# Shaping a Nanobody Interface on a HAD Family Phosphatase from *Treponema*

Target, HAD family phosphatase from *Treponema* (the sequence may be one domain of it): MIFIFDMGGVVTTSAAVEKQICNVIGISEEQFFEYCGCGNGNASYGDPGVKLNKYVPNSSDLLTLLSNGTITTNQFWQEFSARSGKSIQSDYWHLLFHPELNGDVVKIVKKLRGKYRVVCGTNTIDSHYMNHIERGDYTLFDQTYASNILGVSKPDPKFWKLILLAENVNPEDAFFTDDNINNCAAASSLKLRVHQFINAADLEAAVSEWL

Starting nanobody, numbered sequentially along the chain: QVQLVESGGGLVQAGGSLRLSCAASGNILDFSRVGWYRQTPGSQRELVATILSVRGRFAGNTNYVDSVKGRFTISGDNAKNTVYLQMSSLKPEDTAVYYCNLARLDSETGELYDYWGQGTQVTVSS

Co-folded model of the target and the binder:
């Protein structure tokens, strides 16, 4: 058995920064997503605090490119500045991101890790990945599989297939928890054991046989 | 279609170091796990260390069996299409034939394919 935890909205609070970015640079959220190339103003990189409509990823969407690590946040701001006509000189992805650990979930992670391999499977961007590195947050896990490093993001099935390949485990021997229903559905279609995260008590019940 | 050739094995005293190389003649840089297994006579092959490769490069994700953590380091060289196993603080228990392995995820079908090298002998004397 291995255990795969989502980060934002599970191990940490959901720290949505798009609204704060919009406030700092003086645009609406609709304009923000339009400048990113996200059609209906949605993104696939998975901040649970952002209300997501169904979104089809494409290679020109700046948020998908950022989540997949195709571009850096520096390249993001250069292109976003060109599209918006604003001169953005600071990395607001990094500056505004302040997640907090969910202490009750952290306790469950530590208990499981006493007996089993516990890994992180997260959609993230290079700046937020660096925020977590600076804080030491990823030391909770035996390994972290980040979308910007893997080059593929949830809910793309290749995300889990790469983790299973790296960990040398069959899908039925992996437990995955995520608060995003689309990520849960994708992992379930691959025959992983899946739990849609609600709170720590519900998670503890779902993993009770392994505690 | 993919050939793997190991080199760098040999005889070394306990506490010594060796660097194994696995040179590939085909694509190992997309949706693949490249790694090292070892085998002693009469035993099954044991996974030693792995590195992921995606999108034309070795990713930073490496995994090790517990018995080699802190002593062995796996790394890759994109330009040479080569994976290395740096072995330090070697013990007699590390004596084995070391095999390079590529496990590739087919991007269209999702099927897993394995490729193996011929192996290189590592002998650690006391």

The structures and binding effects described here are plausible, but all of them are computed and none has been measured.

## 1. R55G

The first design carried the mutation R55G in CDR2, with the starting nanobody as the template. It performed on a par with the template in silico, so the template was kept. In the template, R55 reached a loop and the helix end beside it, with hydrogen bonds to the backbone of the target's N68 and to T70, and it also packed against G151. G55 had no side chain to replace any of this and made no steady contact. Elsewhere in the model, the binder's R33 gained packing on A166 and N168, while L112 lost its packing on L165. The even result suggests that the arginine's polar contacts, probably exposed to water, contributed little net predicted affinity.

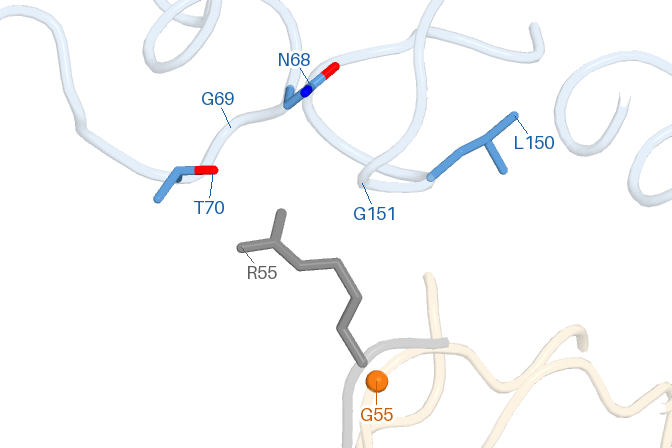
Close-up of R55G, with the old side chain in gray, the new one in orange and target residues N68, G69, T70, L150 and G151 in blue. Only one of the repeated predictions is pictured each time, with dashes for its possible hydrogen bonds; the discussion ignores those that don't recur across predictions.

## 2. L112Y

The second design replaced a CDR3 leucine with tyrosine, L112Y. It ranked higher than the template and became the new template. L112 had packed on L165, a hydrophobic residue on a target helix. Y112 kept that packing and added a hydrogen bond to the backbone of K161, on the same helix. R33 also gained packing on A166 and N168, but the same gains had accompanied R55G without any benefit. A likelier reason is that tyrosine pairs a greasy aromatic ring with a polar hydroxyl, which suits a surface where L165 lies near polar groups.

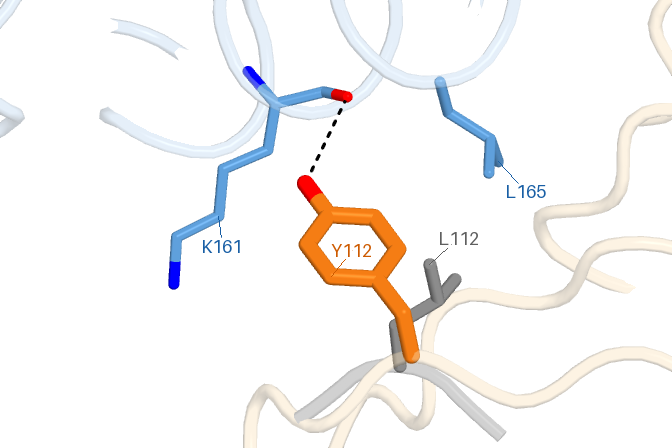
Close-up of L112Y, with target residues K161 and L165.

## 3. R57Y

The next design tested R57Y in CDR2, on the template that now carried Y112. It underperformed the template in silico, and R57 was retained. In the template, R57 made only slight contact with I149, a target residue in the helical segment beside G151. Y57 appeared to do more, forming a hydrogen bond to the backbone of I149. Meanwhile the neighboring R55 lost its hydrogen bond to the backbone of G69, though R55G had already suggested that contacts from position 55 matter little. The listed contacts therefore do not explain the drop. The design is a reminder that one added hydrogen bond does not guarantee a better prediction.

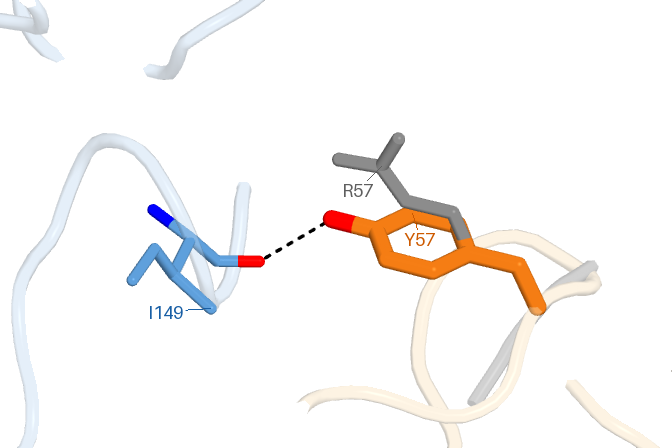
Close-up of R57Y, with target residue I149.

## 4. T50Y

This design introduced T50Y, at the start of CDR2. Its predicted affinity decreased sharply, and the template stayed unchanged. T50 had lightly touched A166 on the target helix. Y50 packed on A166 and also formed a hydrogen bond to its backbone, so the local contacts grew. The cost appeared elsewhere: the binder's framework residue N63 lost hydrogen bonds to Q143, to Y145 and to the backbone of A166. One inference is that the much larger tyrosine did not fit at this spot without disturbing the polar network around N63.

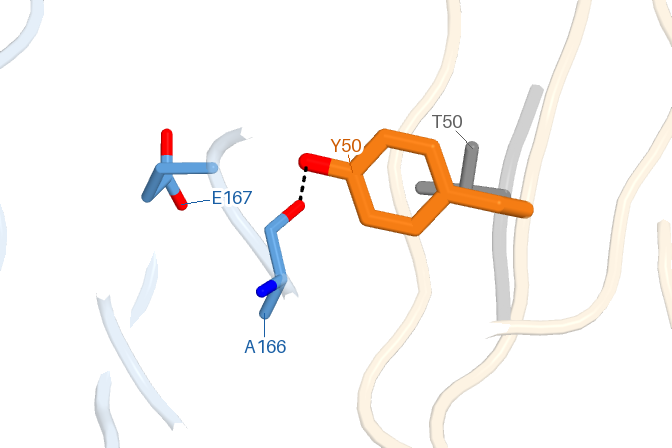
Close-up of T50Y, with target residues A166 and E167.

## 5. V54G

The fifth design removed a CDR2 side chain with V54G. It ranked lower than the template, which was kept. V54 had packed on L150 and L162, two hydrophobic residues on the target's helices. G54 retained only faint contact with I149 and L150. L52 gained packing on Y145, but R33 lost its packing on A166 and N168 together with a hydrogen bond to N168. The simplest reading is that valine filled a greasy spot which glycine, lacking a side chain, left uncovered.

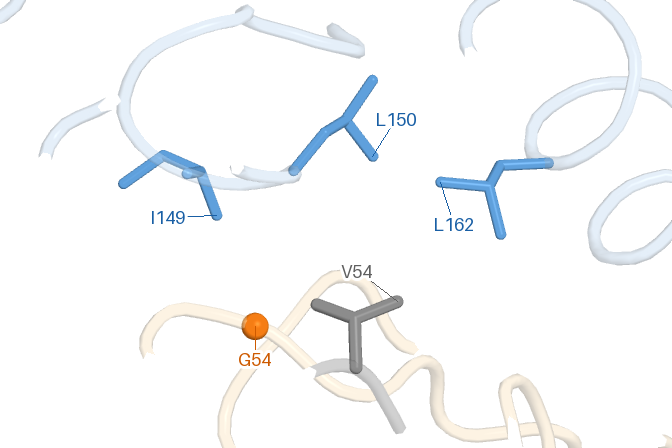
Close-up of V54G, with target residues I149, L150 and L162.

## 6. G110R

This design placed a large, positively charged side chain in CDR3 through G110R. It ranked far lower than the template and was not carried forward. G110 had made only marginal contact with K161. The position of R110 could not be modelled with confidence, so no specific new contact can be described. Charge offers a cautious explanation: K158 and K161 are both positive, and an arginine brought close to them would be expected to meet repulsion rather than attraction.

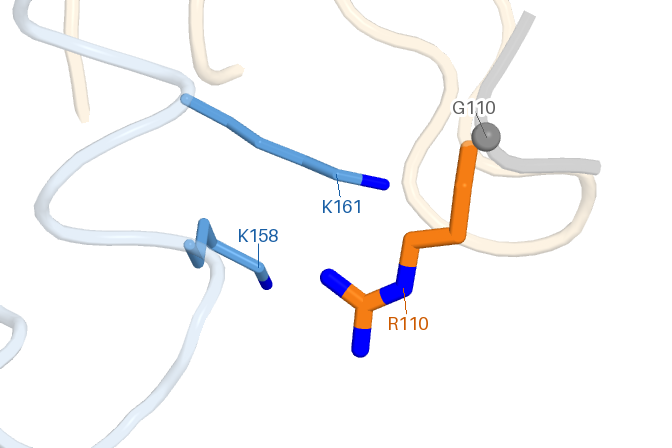
Close-up of G110R, with target residues K158 and K161.

## 7. L52M

Here the mutation was L52M in CDR2, a swap between two hydrophobic residues of similar size. Even so, the design fell far behind the template in silico, and L52 was kept. L52 had packed on A166. M52 also packed on A166 and added contacts with L150 and L162, which looks like an improvement on paper. The one recorded loss was the packing of the binder's F31 on K158. These contacts do not account for so large a drop. Methionine is more flexible than leucine, which may have counted against it, but that remains a guess.

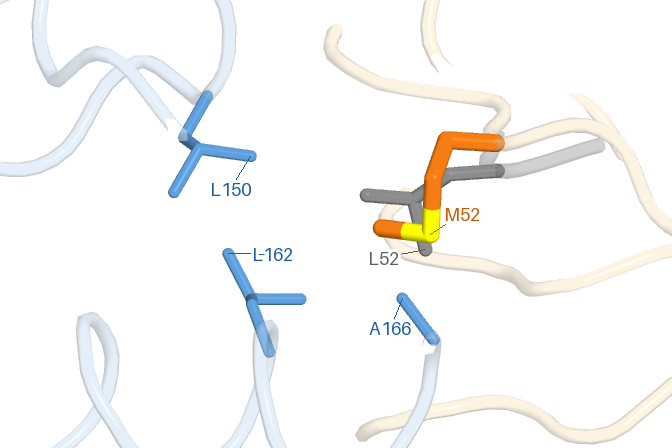
Close-up of L52M, with target residues L150, L162 and A166.

## 8. S107D

The next design introduced a negative charge in CDR3 with S107D. Its predicted affinity increased, and it became the new template, carrying both Y112 and D107. S107 had made no steady contact with the target. D107 formed a salt bridge with K158, a lysine on the target helix. The likely reason is charge complementarity: this patch, with K158 and K161 close together, is positive, and an aspartate gives it an opposite partner.

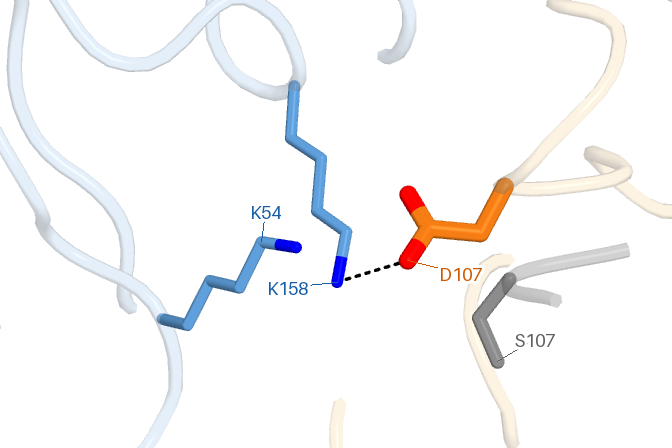
Close-up of S107D, with target residues K54 and K158.

## 9. F31D

This design replaced an aromatic residue in CDR1 with an acid, F31D. It outperformed the template in silico and replaced it, so the template now carried Y112, D107 and D31. F31 had packed on K158 and L162. D31 kept contact with L162 and exchanged the packing on K158 for a salt bridge. The gain suggests that, beside this lysine, an opposite charge was worth more than the aromatic surface it replaced.

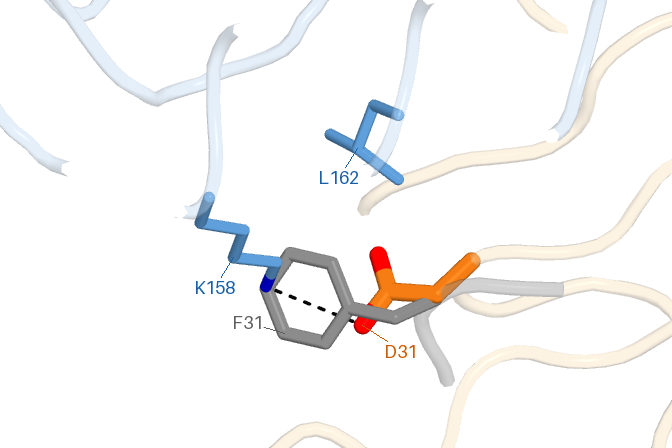
Close-up of F31D, with target residues K158 and L162.

## 10. R55N

Position 55 was revisited with R55N. This design ranked level with the template, and R55 stayed. In the template, R55 formed hydrogen bonds to the backbone of N68 and G69 and packed on G151. The shorter N55 only grazed L150 and G151. Elsewhere, the backbone of D107 gained a hydrogen bond to K161. As with R55G, losing the arginine's contacts carried no visible predicted cost, which fits the idea that they add little on balance.

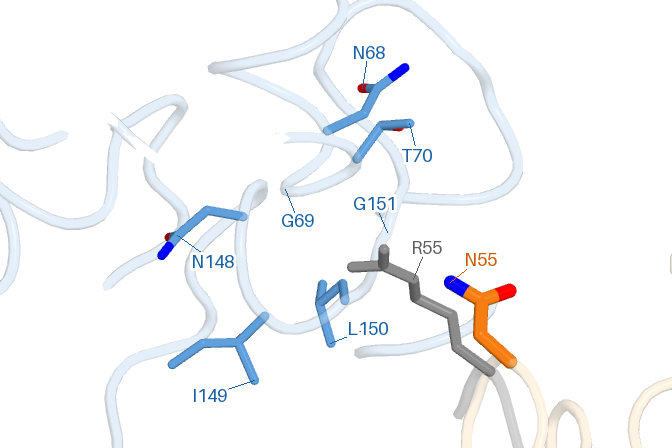
Close-up of R55N, with target residues N68, G69, T70, N148, I149, L150 and G151.

## 11. R33A

This design cut back a CDR1 side chain with R33A. It showed no clear change in predicted affinity, and the template was kept. R33 had been among the busiest residues in the model, with hydrogen bonds to N168 and to the backbone of L165, plus packing on L165, A166 and N168. A33 kept only the packing on L165. Other binder residues made new contacts: Y37 formed a hydrogen bond to N168, L105 packed on L162, and Y112 bonded to the backbone of K161. These may have offset the loss.

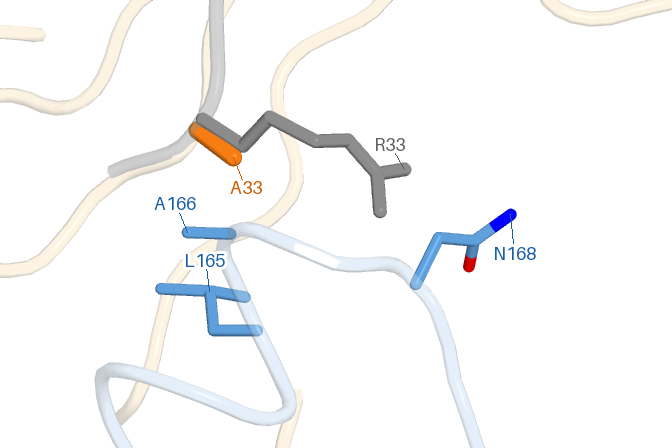
Close-up of R33A, with target residues L165, A166 and N168.

## 12. D107E

The mutation D107E kept the negative charge in CDR3 but lengthened the side chain. The design matched the template in silico and did not replace it. Once D31 was present, the template's D107 was modelled as packing on K158 without a distinct salt bridge. E107 packed there too and restored the salt bridge, while Y112 regained its hydrogen bond to the backbone of K161. That these additions brought no gain suggests that D31 already met much of K158's need for a negative partner.

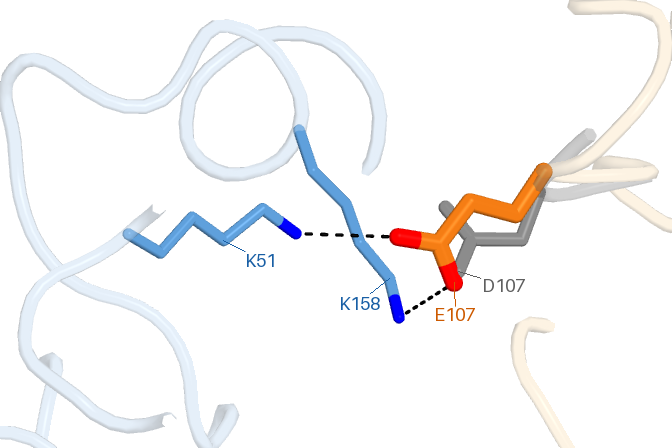
Close-up of D107E, with target residues K51 and K158.

## 13. D107S

This design returned position 107 to its original serine, D107S, with D31 and Y112 still in place. It ranked about equal to the template, and D107 was retained. S107 formed a hydrogen bond to K158, where D107 had packed. Y112 gained a hydrogen bond to the backbone of K161, while R55 lost one to the backbone of N68 and N63 lost one to Y145. D107 had helped when F31 was present, yet its removal cost nothing clear beside D31. The two acids may therefore be partly redundant, since both face the same lysine.

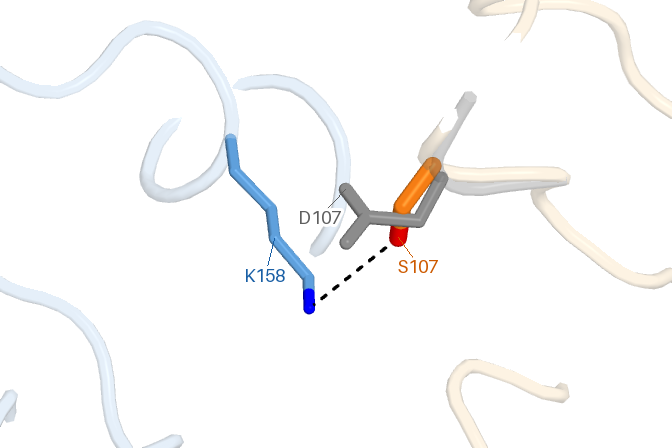
Close-up of D107S, with target residue K158.

## 14. L52Y

Position 52 was tested again, this time with the bulky aromatic mutation L52Y. The design dropped far below the template in predicted affinity, and L52 remained. Y52 still packed on A166 and added L150. L105 gained packing on L162, and Y112 gained contacts with K161. Against that, R33 lost packing on L165, V54 lost packing on L162, and R55 lost its hydrogen bond to the backbone of N68. Tyrosine's size may have disturbed the neighboring hydrophobic contacts, although size alone would not explain the similar drop with L52M.

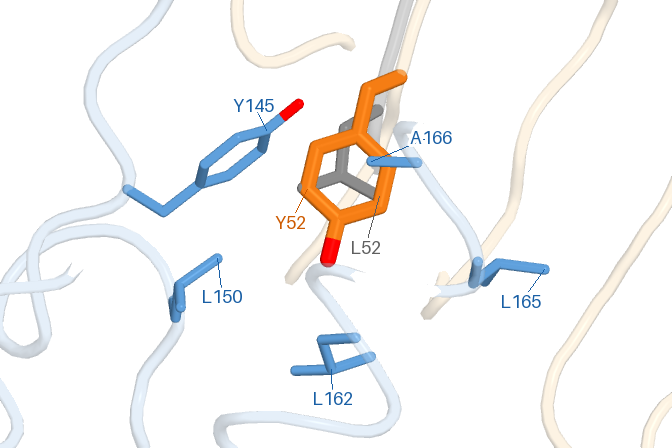
Close-up of L52Y, with target residues Y145, L150, L162, L165 and A166.

## 15. R55P

This design placed a rigid, nonpolar residue in CDR2 with R55P. It performed much like the template in silico, which was left unchanged. P55 lost the hydrogen bonds to the backbone of N68 and G69 and the packing on G151, keeping only a faint contact with K158. V54 also lost its packing on L162, while the backbone of D107 gained a hydrogen bond to K161. Glycine, asparagine and proline all gave the same even result, so position 55 appears tolerant of very different side chains.

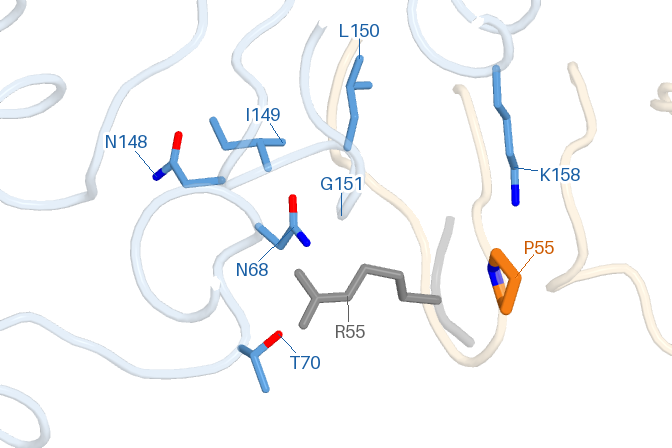
Close-up of R55P, with target residues N68, T70, N148, I149, L150, G151 and K158.

## 16. A103Y

The mutation A103Y enlarged a small CDR3 side chain. The design neither gained nor lost clearly against the template, and A103 was kept. A103 had made slight contact with L165, and Y103 packed on it more fully. L165 was already covered by R33 and Y112, so the extra aromatic surface may have been largely surplus.

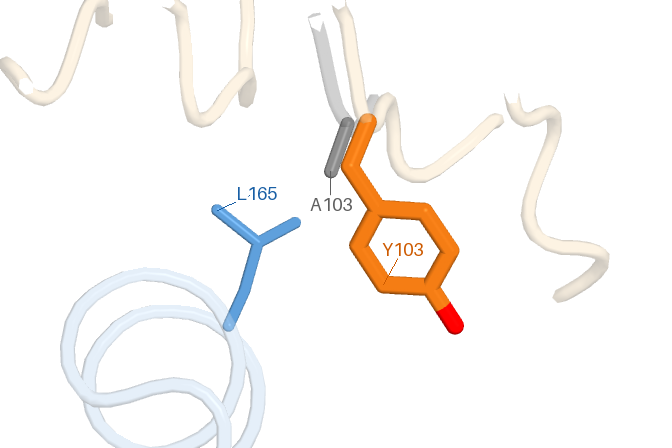
Close-up of A103Y, with target residue L165.

## 17. Y112T

This design exchanged the CDR3 tyrosine for a smaller polar residue, Y112T. Its predicted affinity was about the same as the template's, and Y112 stayed. T112 still packed on L165, as Y112 had, and the backbone of D107 gained a hydrogen bond to K161. Contact with L165 thus survived the loss of the aromatic ring, which may be why the ranking held.

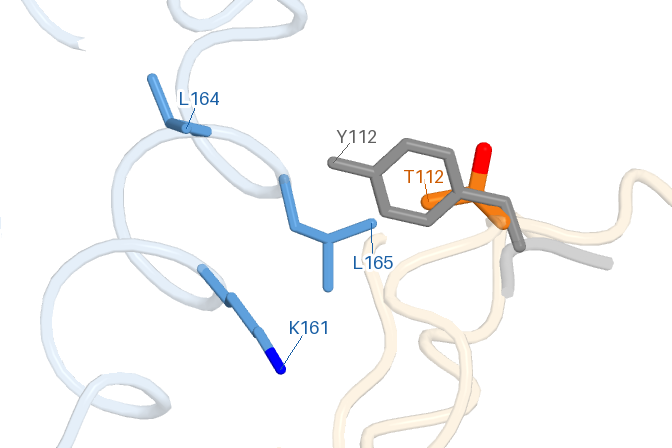
Close-up of Y112T, with target residues K161, L164 and L165.

## The resulting design

The best design carried L112Y + S107D + F31D, and it ranked far higher than the starting nanobody in silico.

Final nanobody: QVQLVESGGGLVQAGGSLRLSCAASGNILDDSRVGWYRQTPGSQRELVATILSVRGRFAGNTNYVDSVKGRFTISGDNAKNTVYLQMSSLKPEDTAVYYCNLARLDDETGEYYDYWGQGTQVTVSS

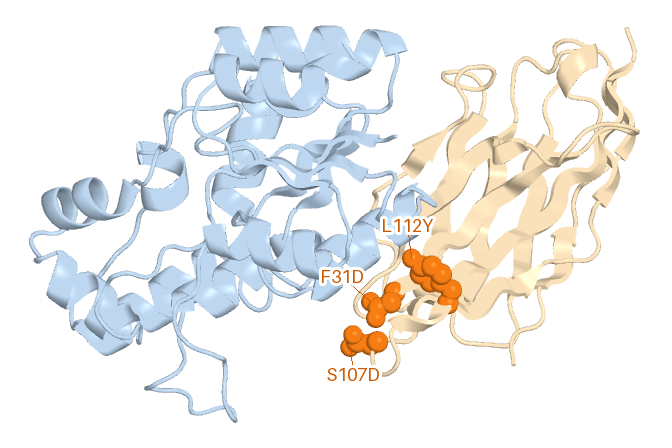
The whole final complex, with the target in pale blue, the binder in pale orange and the side chains that differ from the start as orange spheres.

## What this target wants from a binder

The predictions favor a binder that combines negative charge with well-fitted hydrophobic packing on the helix running from K158 to E167. The clearest electrostatic lesson concerns K158. An acid at position 31 improved the ranking, as did one at position 107 while F31 was still present. With D31 in place, aspartate, glutamate and serine at 107 ranked about equally, so one well-placed acid may be enough. An added positive charge near K158 and K161 is best avoided, as the steep drop with G110R suggests.

The hydrophobic center needs more precision. Position 52 favored leucine against A166, and both methionine and tyrosine were strongly disfavored despite making more contacts there. Position 54 needs a side chain such as valine to cover L150 and L162, because glycine ranked lower. Position 50 favored the small threonine over tyrosine. Position 57 favored arginine over tyrosine, for reasons the contacts leave unclear.

Other positions offer freedom. Position 55 accepted glycine, asparagine or proline, and position 33 accepted alanine, despite the many contacts their arginines made. Position 103 took either alanine or tyrosine. At position 112, tyrosine improved on leucine in the early template, but threonine later matched it, so packing on L165 seems more important than the aromatic ring itself. The framework residues N61, T62 and N63 form a polar network with Q143, T144 and Y145. They were never mutated, so their value remains untested, though keeping them is the cautious choice.

The broader lesson is that counting contacts is a poor guide here. Several designs gained contacts and still ranked lower, while others lost many at no predicted cost. The predictions reward matching charge and fit to the local surface more than simply adding interactions.